Designing a minibinder against a halobacterial DUF2383 protein

Let us begin with a phenylalanine. It sits on a helix of our target, a DUF2383 domain-containing protein from Halobacteria, with an acidic glutamate next door and leucine and isoleucine close by. Our binder is a 68-residue chain with two helices.

The target sequence is: MSDADLTDRERDALHEFQLAAEYLQRAYGALLESHHQVGHAMDRMADAEELLRNAGHEELADELRHEHLPAGAIENKWTYEIVEEFRDGFYADLTDYEAAVRDELAAGERHITEKRQRDRLRERADGDADDGVGGTSEE

The starting design is: SRSAFELYQELNRLMRELLRLPRQLRDILKNAFDDDSGSWRAQAASVREQIDQTIEQMKRVMRELARS

Folding the sequences together gives this model.
């Protein structure tokens, strides 16, 4: 990674964006697994309601259906909304912002390098142009 | 051990933390270029550790749910 034209703070910030992206990927995986676990819990509760009702425990089956299954956080739809908000909202926004920061820093470095290259070529117009390995801001 | 409803409520709280903590991290990082003190790095590291701890807590809750 080239460090010639970046300040230490810019380089450190860019590294932290990379780390943040890794942590968001891990967080997304945990959200997906939690959503799947909630779905399994809902299936088990629906099975339990049916078993209670078939065994004649109508009041317990009604309690499970009306008091426990419709609790907001238990329904698959609610955890799905959290996963969807993460994926399509914040995760996409941070990833897009990180890419924009990388592009701006790289574009600024490239412009400075191109300007310095052109200035050198103007000075050398008197004689010995050397445009071989100009440059480079890279590494 | 906790009841299934308590574990489910805790999982919900942890999932909401994973919406909040990354926003906090983004805000810290957006200000990094203007913060000459360098304190943003320690703040970012602290938030990353909180995200990691939140993920580990979610794994523990899911293991308890699988046993119930």
């Amino acid at each position: 990674m080239s460090d010639a034209d970046l300040t230490d703070r810019e380089r450190d910030a860019l590294h932290e964006f990379q780390l943040a992206a890794e942590y968001l990927q891990r967080a997304y995986g945990a959200l997906l697994e939690s959503h799947h676990q909630v779905g399994h819990a809902m299936d088990r509760m629906a099975d339990a309601e049916e078993l209670l009702r078939n065994a004649g425990h109508e009041e317990l089956a009604d309690e499970l259906r009306h008091e426990h299954l419709p609790a907001g956080a238990i329904e698959n739809k609610w955890t799905y909304e959290i996963v969807e908000e993460f994926r399509d909202g914040f995760y996409a926004d941070l990833t897009d912002y990180e890419a924009a920061v990388r592009d701006e820093l790289a574009a600024g470095e490239r412009h400075i390098t191109e300007k310095r290259q052109r200035d050198r070529l103007r000075e050398r117009a008197d004689g010995d142009a050397d445009d071989g390995v100009g440059g480079t801001s890279e590494e | 051990s906790r009841s299934a409803f308590e574990l489910y409520q805790e999982l919900n709280r942890l999932m909401r933390e994973l919406l909040r903590l990354p926003r906090q991290l983004r805000d810290i990082l957006k200000n990094a270029f203007d913060d000459d003190s360098g304190s943003w790095r320690a703040q970012a590291a602290s938030v990353r550790e909180q995200i990691d701890q939140t993920i580990e807590q979610m794994k523990r809750v899911m293991r308890e749910l699988a046993r119930s």

Every structure and every effect on binding described here is predicted by computation, and none is measured.

That phenylalanine is target Phe86, and Leu19 and Pro22 of the binder's first helix lie against it. The second helix runs past target Tyr23, Ala27 and Ala30. Each candidate carries edits to the best binder so far, which we call the working design.

We first change methionine 15 to leucine and leucine 25 to histidine. The candidate ranks far worse. On the first helix, Met15 reaches among target Leu31, Ser34, Thr79 and Ile82, while Leu25 covers target Ala20. The edited binder cannot be placed reliably. Shorter reach at 15 or a polar ring at 25 could be responsible, and we keep neither edit.

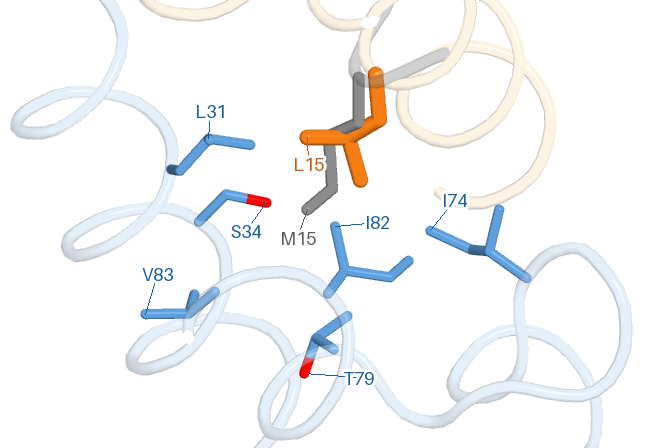
Methionine 15 to leucine near target Leu31, Ser34, Thr79 and Ile82, with the old side chain gray, the new one orange and the target's residues blue. Each close-up shows one of several predicted models, with close polar atoms joined by dashes; only those that persist from model to model count as bonds in the text.

With leucine 19 to isoleucine, predicted affinity is about the same. Isoleucine still meets target Ile82 and Phe86, but no longer Glu85. Nearby, binder Arg23 loses its salt bridge to that glutamate, and the binder trades contact with target Trp78 for Ile74. The isomer seems tolerated, but Leu19 stays.

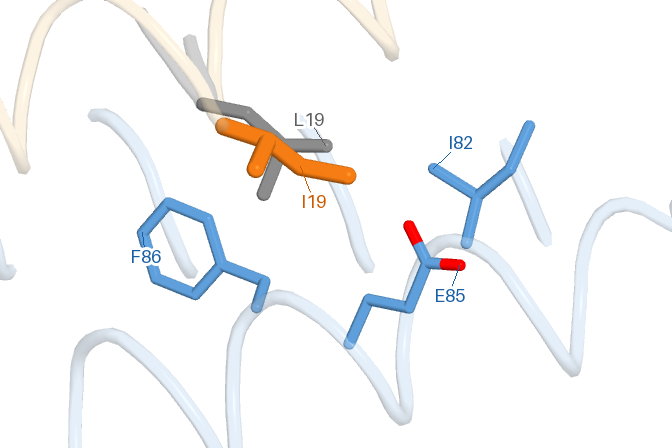
Leucine 19 to isoleucine beside target Ile82, Glu85 and Phe86.

Now take leucine 11 to methionine. This candidate is less likely to bind, by the model. Leu11 rests on target Ser34, and there is no trustworthy structure to show where methionine goes. A flexible chain may fill that space less well, so we keep leucine.

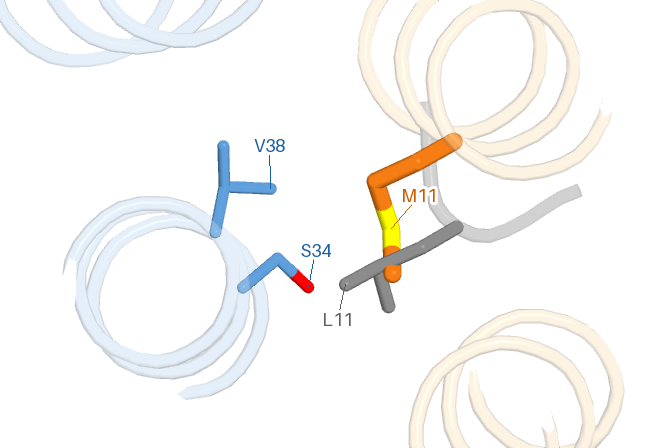
Leucine 11 to methionine beside target Ser34 and Val38.

Changing phenylalanine 33 to glutamate and aspartate 52 to glutamate gives a candidate that ranks worse. Binder Phe33 lies against target Glu10, Ala13 and Val101, and Asp52, on the second helix, pairs with target Arg26. The new arrangement is uncertain. Putting an acid beside a target acid looks costly, though lengthening the salt-bridge partner might also hurt. Both edits are dropped.

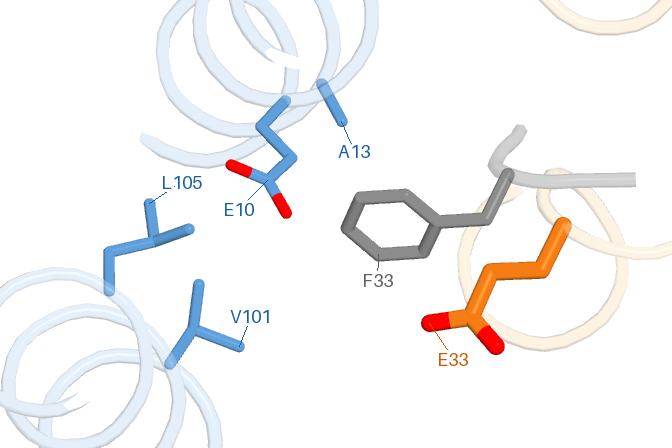
Phenylalanine 33 to glutamate among target Glu10, Ala13, Val101 and Leu105.

For leucine 29 to valine, predicted affinity is lower. Both side chains touch target Glu16 and Phe17 from the first helix, so the contacts do not explain the difference. Leucine remains.

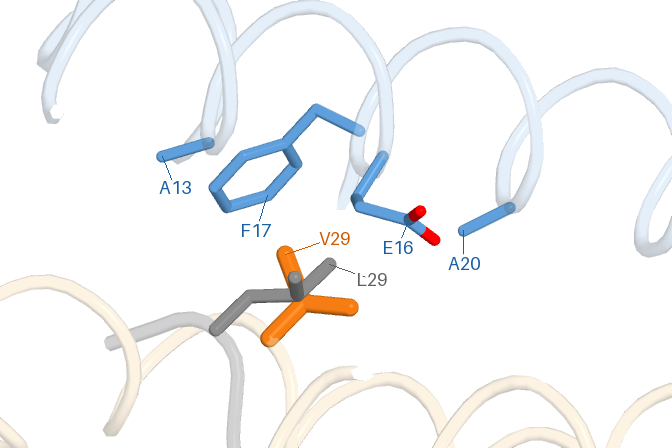
Leucine 29 to valine near target Ala13, Glu16, Phe17 and Ala20.

Near the binder's amino terminus, phenylalanine 5 to isoleucine ranks about the same. Either residue leans on target His68, suggesting that this contact does not require a ring. Binder Arg16 loses touch with target Trp78, and we stay with the starting design.

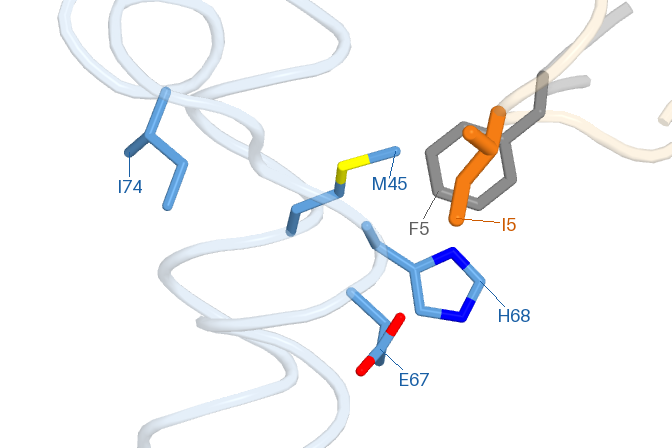
Phenylalanine 5 to isoleucine near target Met45 and His68.

The next candidate combines glutamine 9 to arginine, arginine 16 to leucine and arginine 23 to lysine. By the model, it is more likely to bind. Gln9 has no regular partner, whereas Arg9 reaches target Ala71. Position 16 leaves target Trp78 to settle against Ile82 and the loop residues Ile74, Glu75 and Lys77. Lys23 preserves the salt bridge to target Glu85. Binder Asn12 also shifts from target Trp78 to Ile74 and hydrogen-bonds to the Gly72 backbone. A closer fit along the loop plausibly helps, though no single edit can take the credit. All three enter the working design.

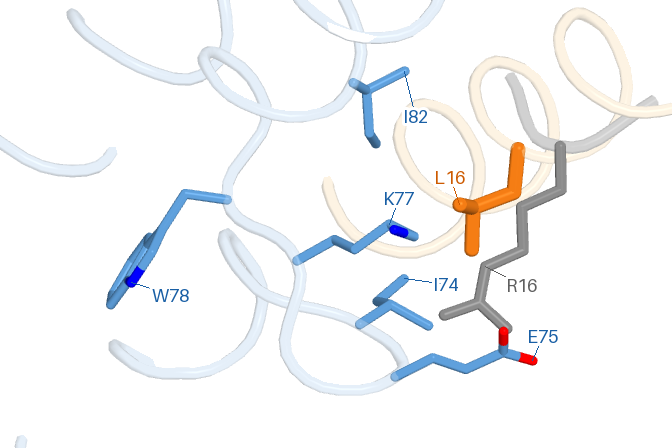
Arginine 16 to leucine among target Ile74, Glu75, Lys77, Trp78 and Ile82.

From there we try arginine 9 to asparagine, proline 22 to tyrosine and lysine 30 to isoleucine. Predicted affinity is far lower. In the working design, Arg9 meets target Ala71, Pro22 nestles against target Leu24, Phe86 and Phe90, and Lys30 touches target Tyr97. Tyrosine may be too large for proline's space, but with three edits and no dependable structure, that is a guess. None is kept.

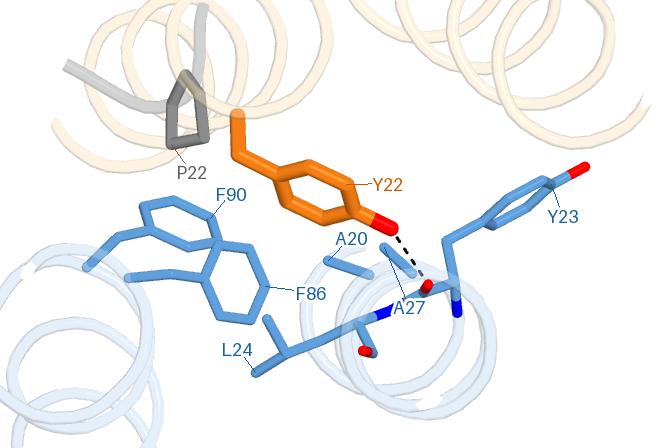
Proline 22 to tyrosine near target Leu24, Phe86 and Phe90.

Consider arginine 9 to tyrosine, leucine 11 to methionine and isoleucine 55 to arginine. Together they rank far worse. The original residues contact target Ala71, Ser34, and the patch of Arg26, Ala27 and Ala30, respectively; their replacements cannot be located with confidence. Arginine at 55 would bring bulk and positive charge beside a target arginine, although methionine at 11 has already fared worse alone. We set the candidate aside.

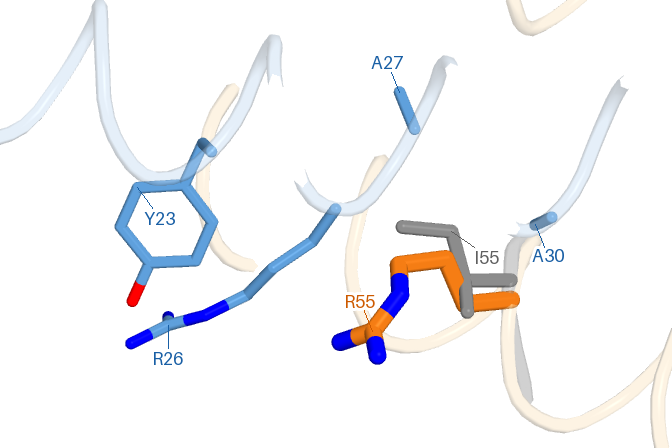
Isoleucine 55 to arginine facing target Tyr23, Arg26, Ala27 and Ala30.

With tyrosine 8 to methionine, predicted affinity is higher. Tyrosine touches target Val38 and Ala41; methionine keeps both and extends to Met45 and Ala71. On the second helix, binder Leu65 now meets target Gln37 and Ala41. A flexible nonpolar chain probably follows this greasy surface better than a rigid ring does. This edit stands alone, so the gain belongs to it, and we carry it forward.

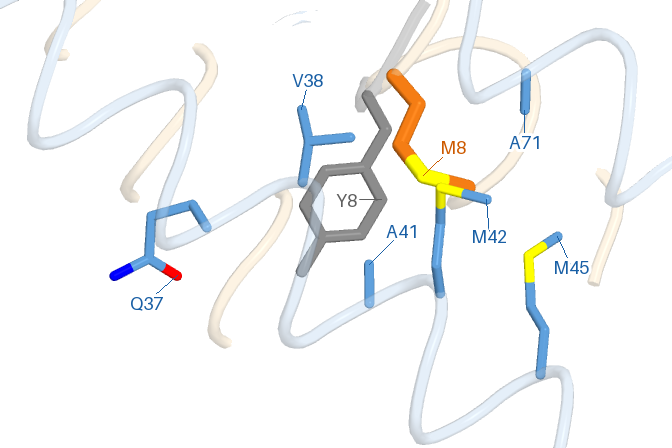
Tyrosine 8 to methionine among target Val38, Ala41, Met45 and Ala71.

We then change asparagine 12 to methionine and proline 22 to serine, and the candidate ranks better. Where Asn12 touches target Ile74, Met12 spreads across Val38, Gly72, Ala73, Ile74 and Thr79. Binder Arg9 gains hydrogen bonds to the backbone of target Ala71 and Ala73. Ser22 keeps target Phe86 but gives up Leu24 and Phe90. Filling the space by the loop may help, as may removing a proline from a helix. The working design takes both edits.

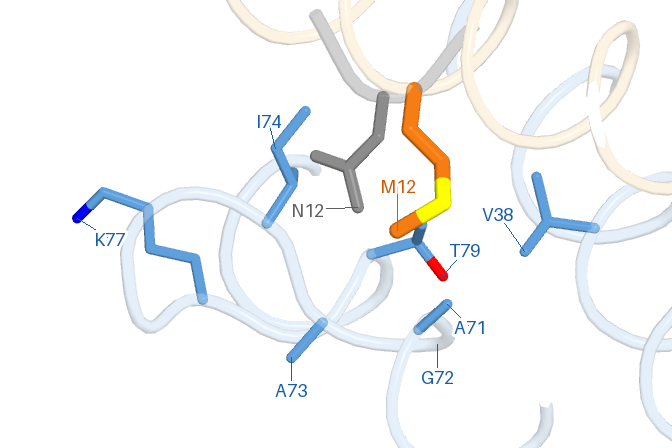
Asparagine 12 to methionine near target Val38, Gly72, Ala73, Ile74 and Thr79.

Next come phenylalanine 5 to leucine, arginine 9 to tyrosine and arginine 48 to lysine. The model finds this candidate far less likely to bind. Leu5 retains target His68 but loses Met45 and Ala71. Tyr9 hydrogen-bonds to target His68, abandoning arginine's backbone bonds. Lys48 still pairs with target Glu16 but leaves target Leu19. Binder Met8 also loses target Met42 and Ala71. The fit around target Ala71 appears to loosen, though we cannot divide the blame, and all three edits are discarded.

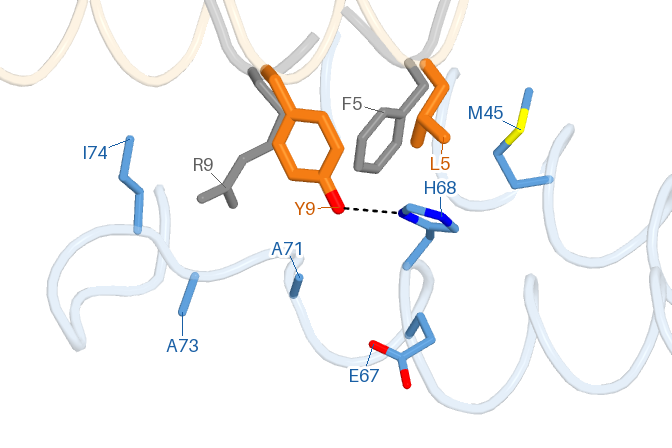
Arginine 9 to tyrosine and phenylalanine 5 to leucine near target Met45, His68, Ala71 and Ala73.

Serine 22 to alanine with arginine 41 to lysine leaves predicted affinity essentially unchanged. Alanine touches target Phe86 just as serine does. On the second helix, lysine keeps the salt bridge to target Asp12, while the one to Glu16 becomes a simple contact. Retaining the positive charge may be enough here. The working design stands.

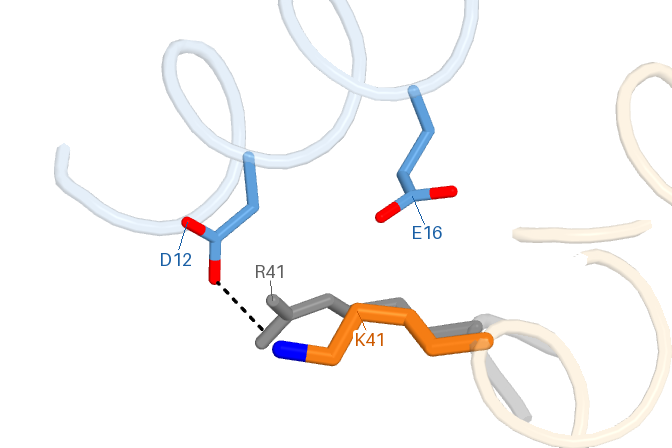
Arginine 41 to lysine beside target Asp12 and Glu16.

Another candidate brings leucine 18 to tyrosine, alanine 44 to asparagine and methionine 58 to glutamate. It ranks far worse. Binder Leu18 and Met58 together cover target Ala27, Ala30 and Leu31, while Ala44 only grazes target Glu16. No reliable complex emerges, but a bulky ring and a buried charge both seem poor matches for that nonpolar patch. We keep none of these edits.

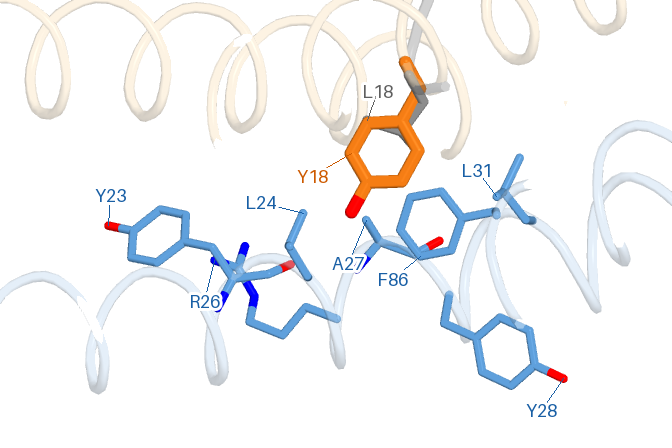
Leucine 18 to tyrosine, laid onto the working design's pose, near target Ala27, Leu31 and Phe86.

After leucine 16 to valine and aspartate 35 to lysine, the binder is about as likely to bind, by the model. The shorter valine only brushes target Ile74, Glu75 and Ile82, where leucine sits firmly. Position 35, in the binder's loop, hardly reaches target Arg9 with either charge. The lighter contact at 16 shows no net cost in this pairing, and neither edit is adopted.

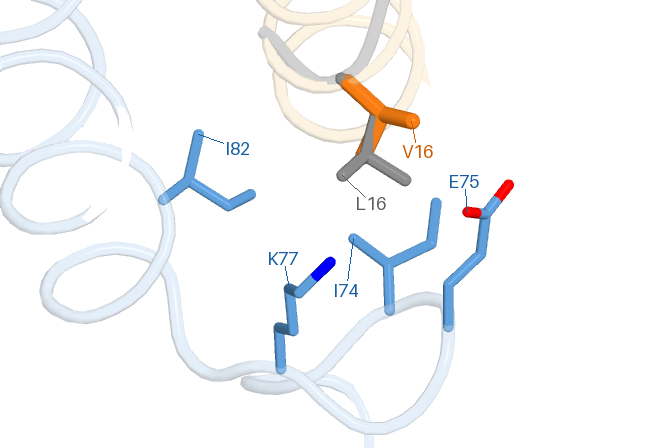
Leucine 16 to valine near target Ile74, Glu75, Lys77 and Ile82.

We revisit leucine 29 to valine, which now ranks about the same. Both residues contact target Phe17, and elsewhere binder Lys30 gains a salt bridge to target Asp93. That might offset the smaller side chain. Leucine stays, but notice that an edit's effect can depend on the design around it.

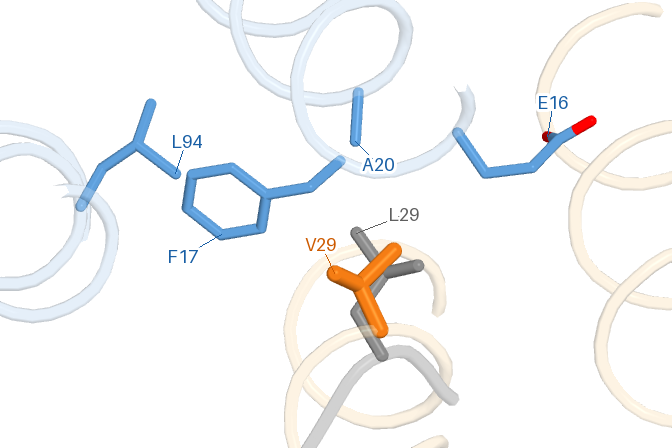
Leucine 29 to valine near target Glu16, Phe17, Ala20 and Leu94.

On its own, serine 22 to alanine gives similar predicted affinity. The contact with target Phe86 persists, and binder Leu19 and Lys23 pick up target Phe90. Serine's hydroxyl appears dispensable, though we retain it.

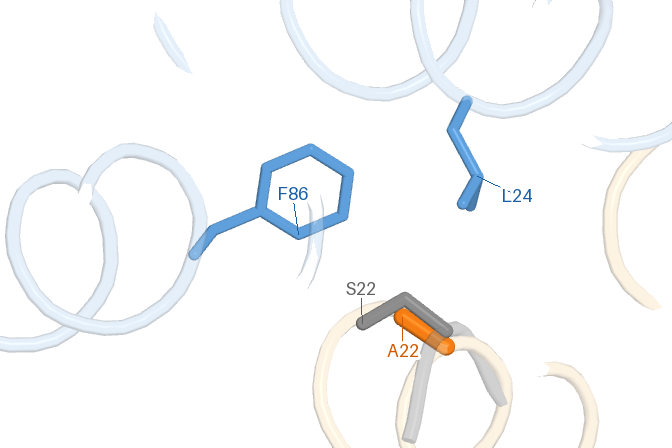
Serine 22 to alanine beside target Leu24 and Phe86.

The best design overall therefore carries Met8, Arg9, Met12, Leu16, Ser22 and Lys23. It ranks far better than the start, and its interface is predicted with confidence.

Its sequence is: SRSAFELMRELMRLMLELLRLSKQLRDILKNAFDDDSGSWRAQAASVREQIDQTIEQMKRVMRELARS

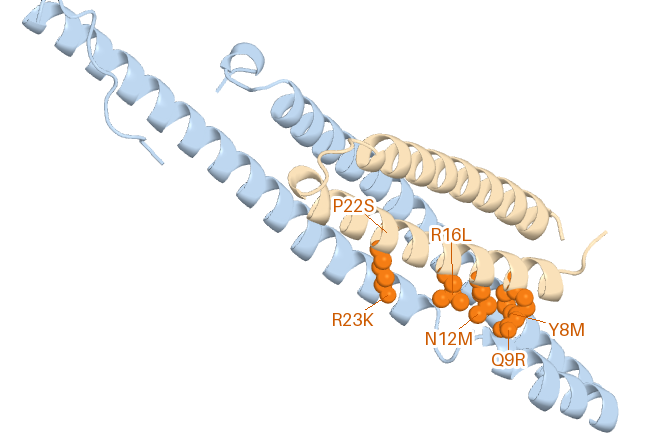
The whole final complex, with the target pale blue, the binder pale orange and the side chains that differ from the start as orange spheres.

So what does this target want? The predictions favor a nonpolar center, with binder Leu11, Met15, Leu18, Leu19, Ile55 and Met58 covering target Ala27, Ala30, Leu31, Ser34, Ile82 and Phe86. Beside it, they favor methionine at binder position 8, reaching toward target Met45. Along target Ala71 through Glu75, they favor binder Arg9 for backbone hydrogen bonds and nonpolar side chains at 12 and 16, although each arrives in company with other edits. A small residue, serine or alanine, suits binder position 22.

Around the edges, the favored design matches charges: binder Lys23, Arg41 and Arg48 face target Glu85, Asp12 and Glu16, and binder Asp52 faces target Arg26. The predictions disfavor methionine at binder position 11. Less certainly, since the evidence comes from combined edits, they argue against putting charges or bulky rings in the nonpolar center, making Leu25 or Phe33 of the binder polar, and giving up the binder's hold on the backbone of the target's loop.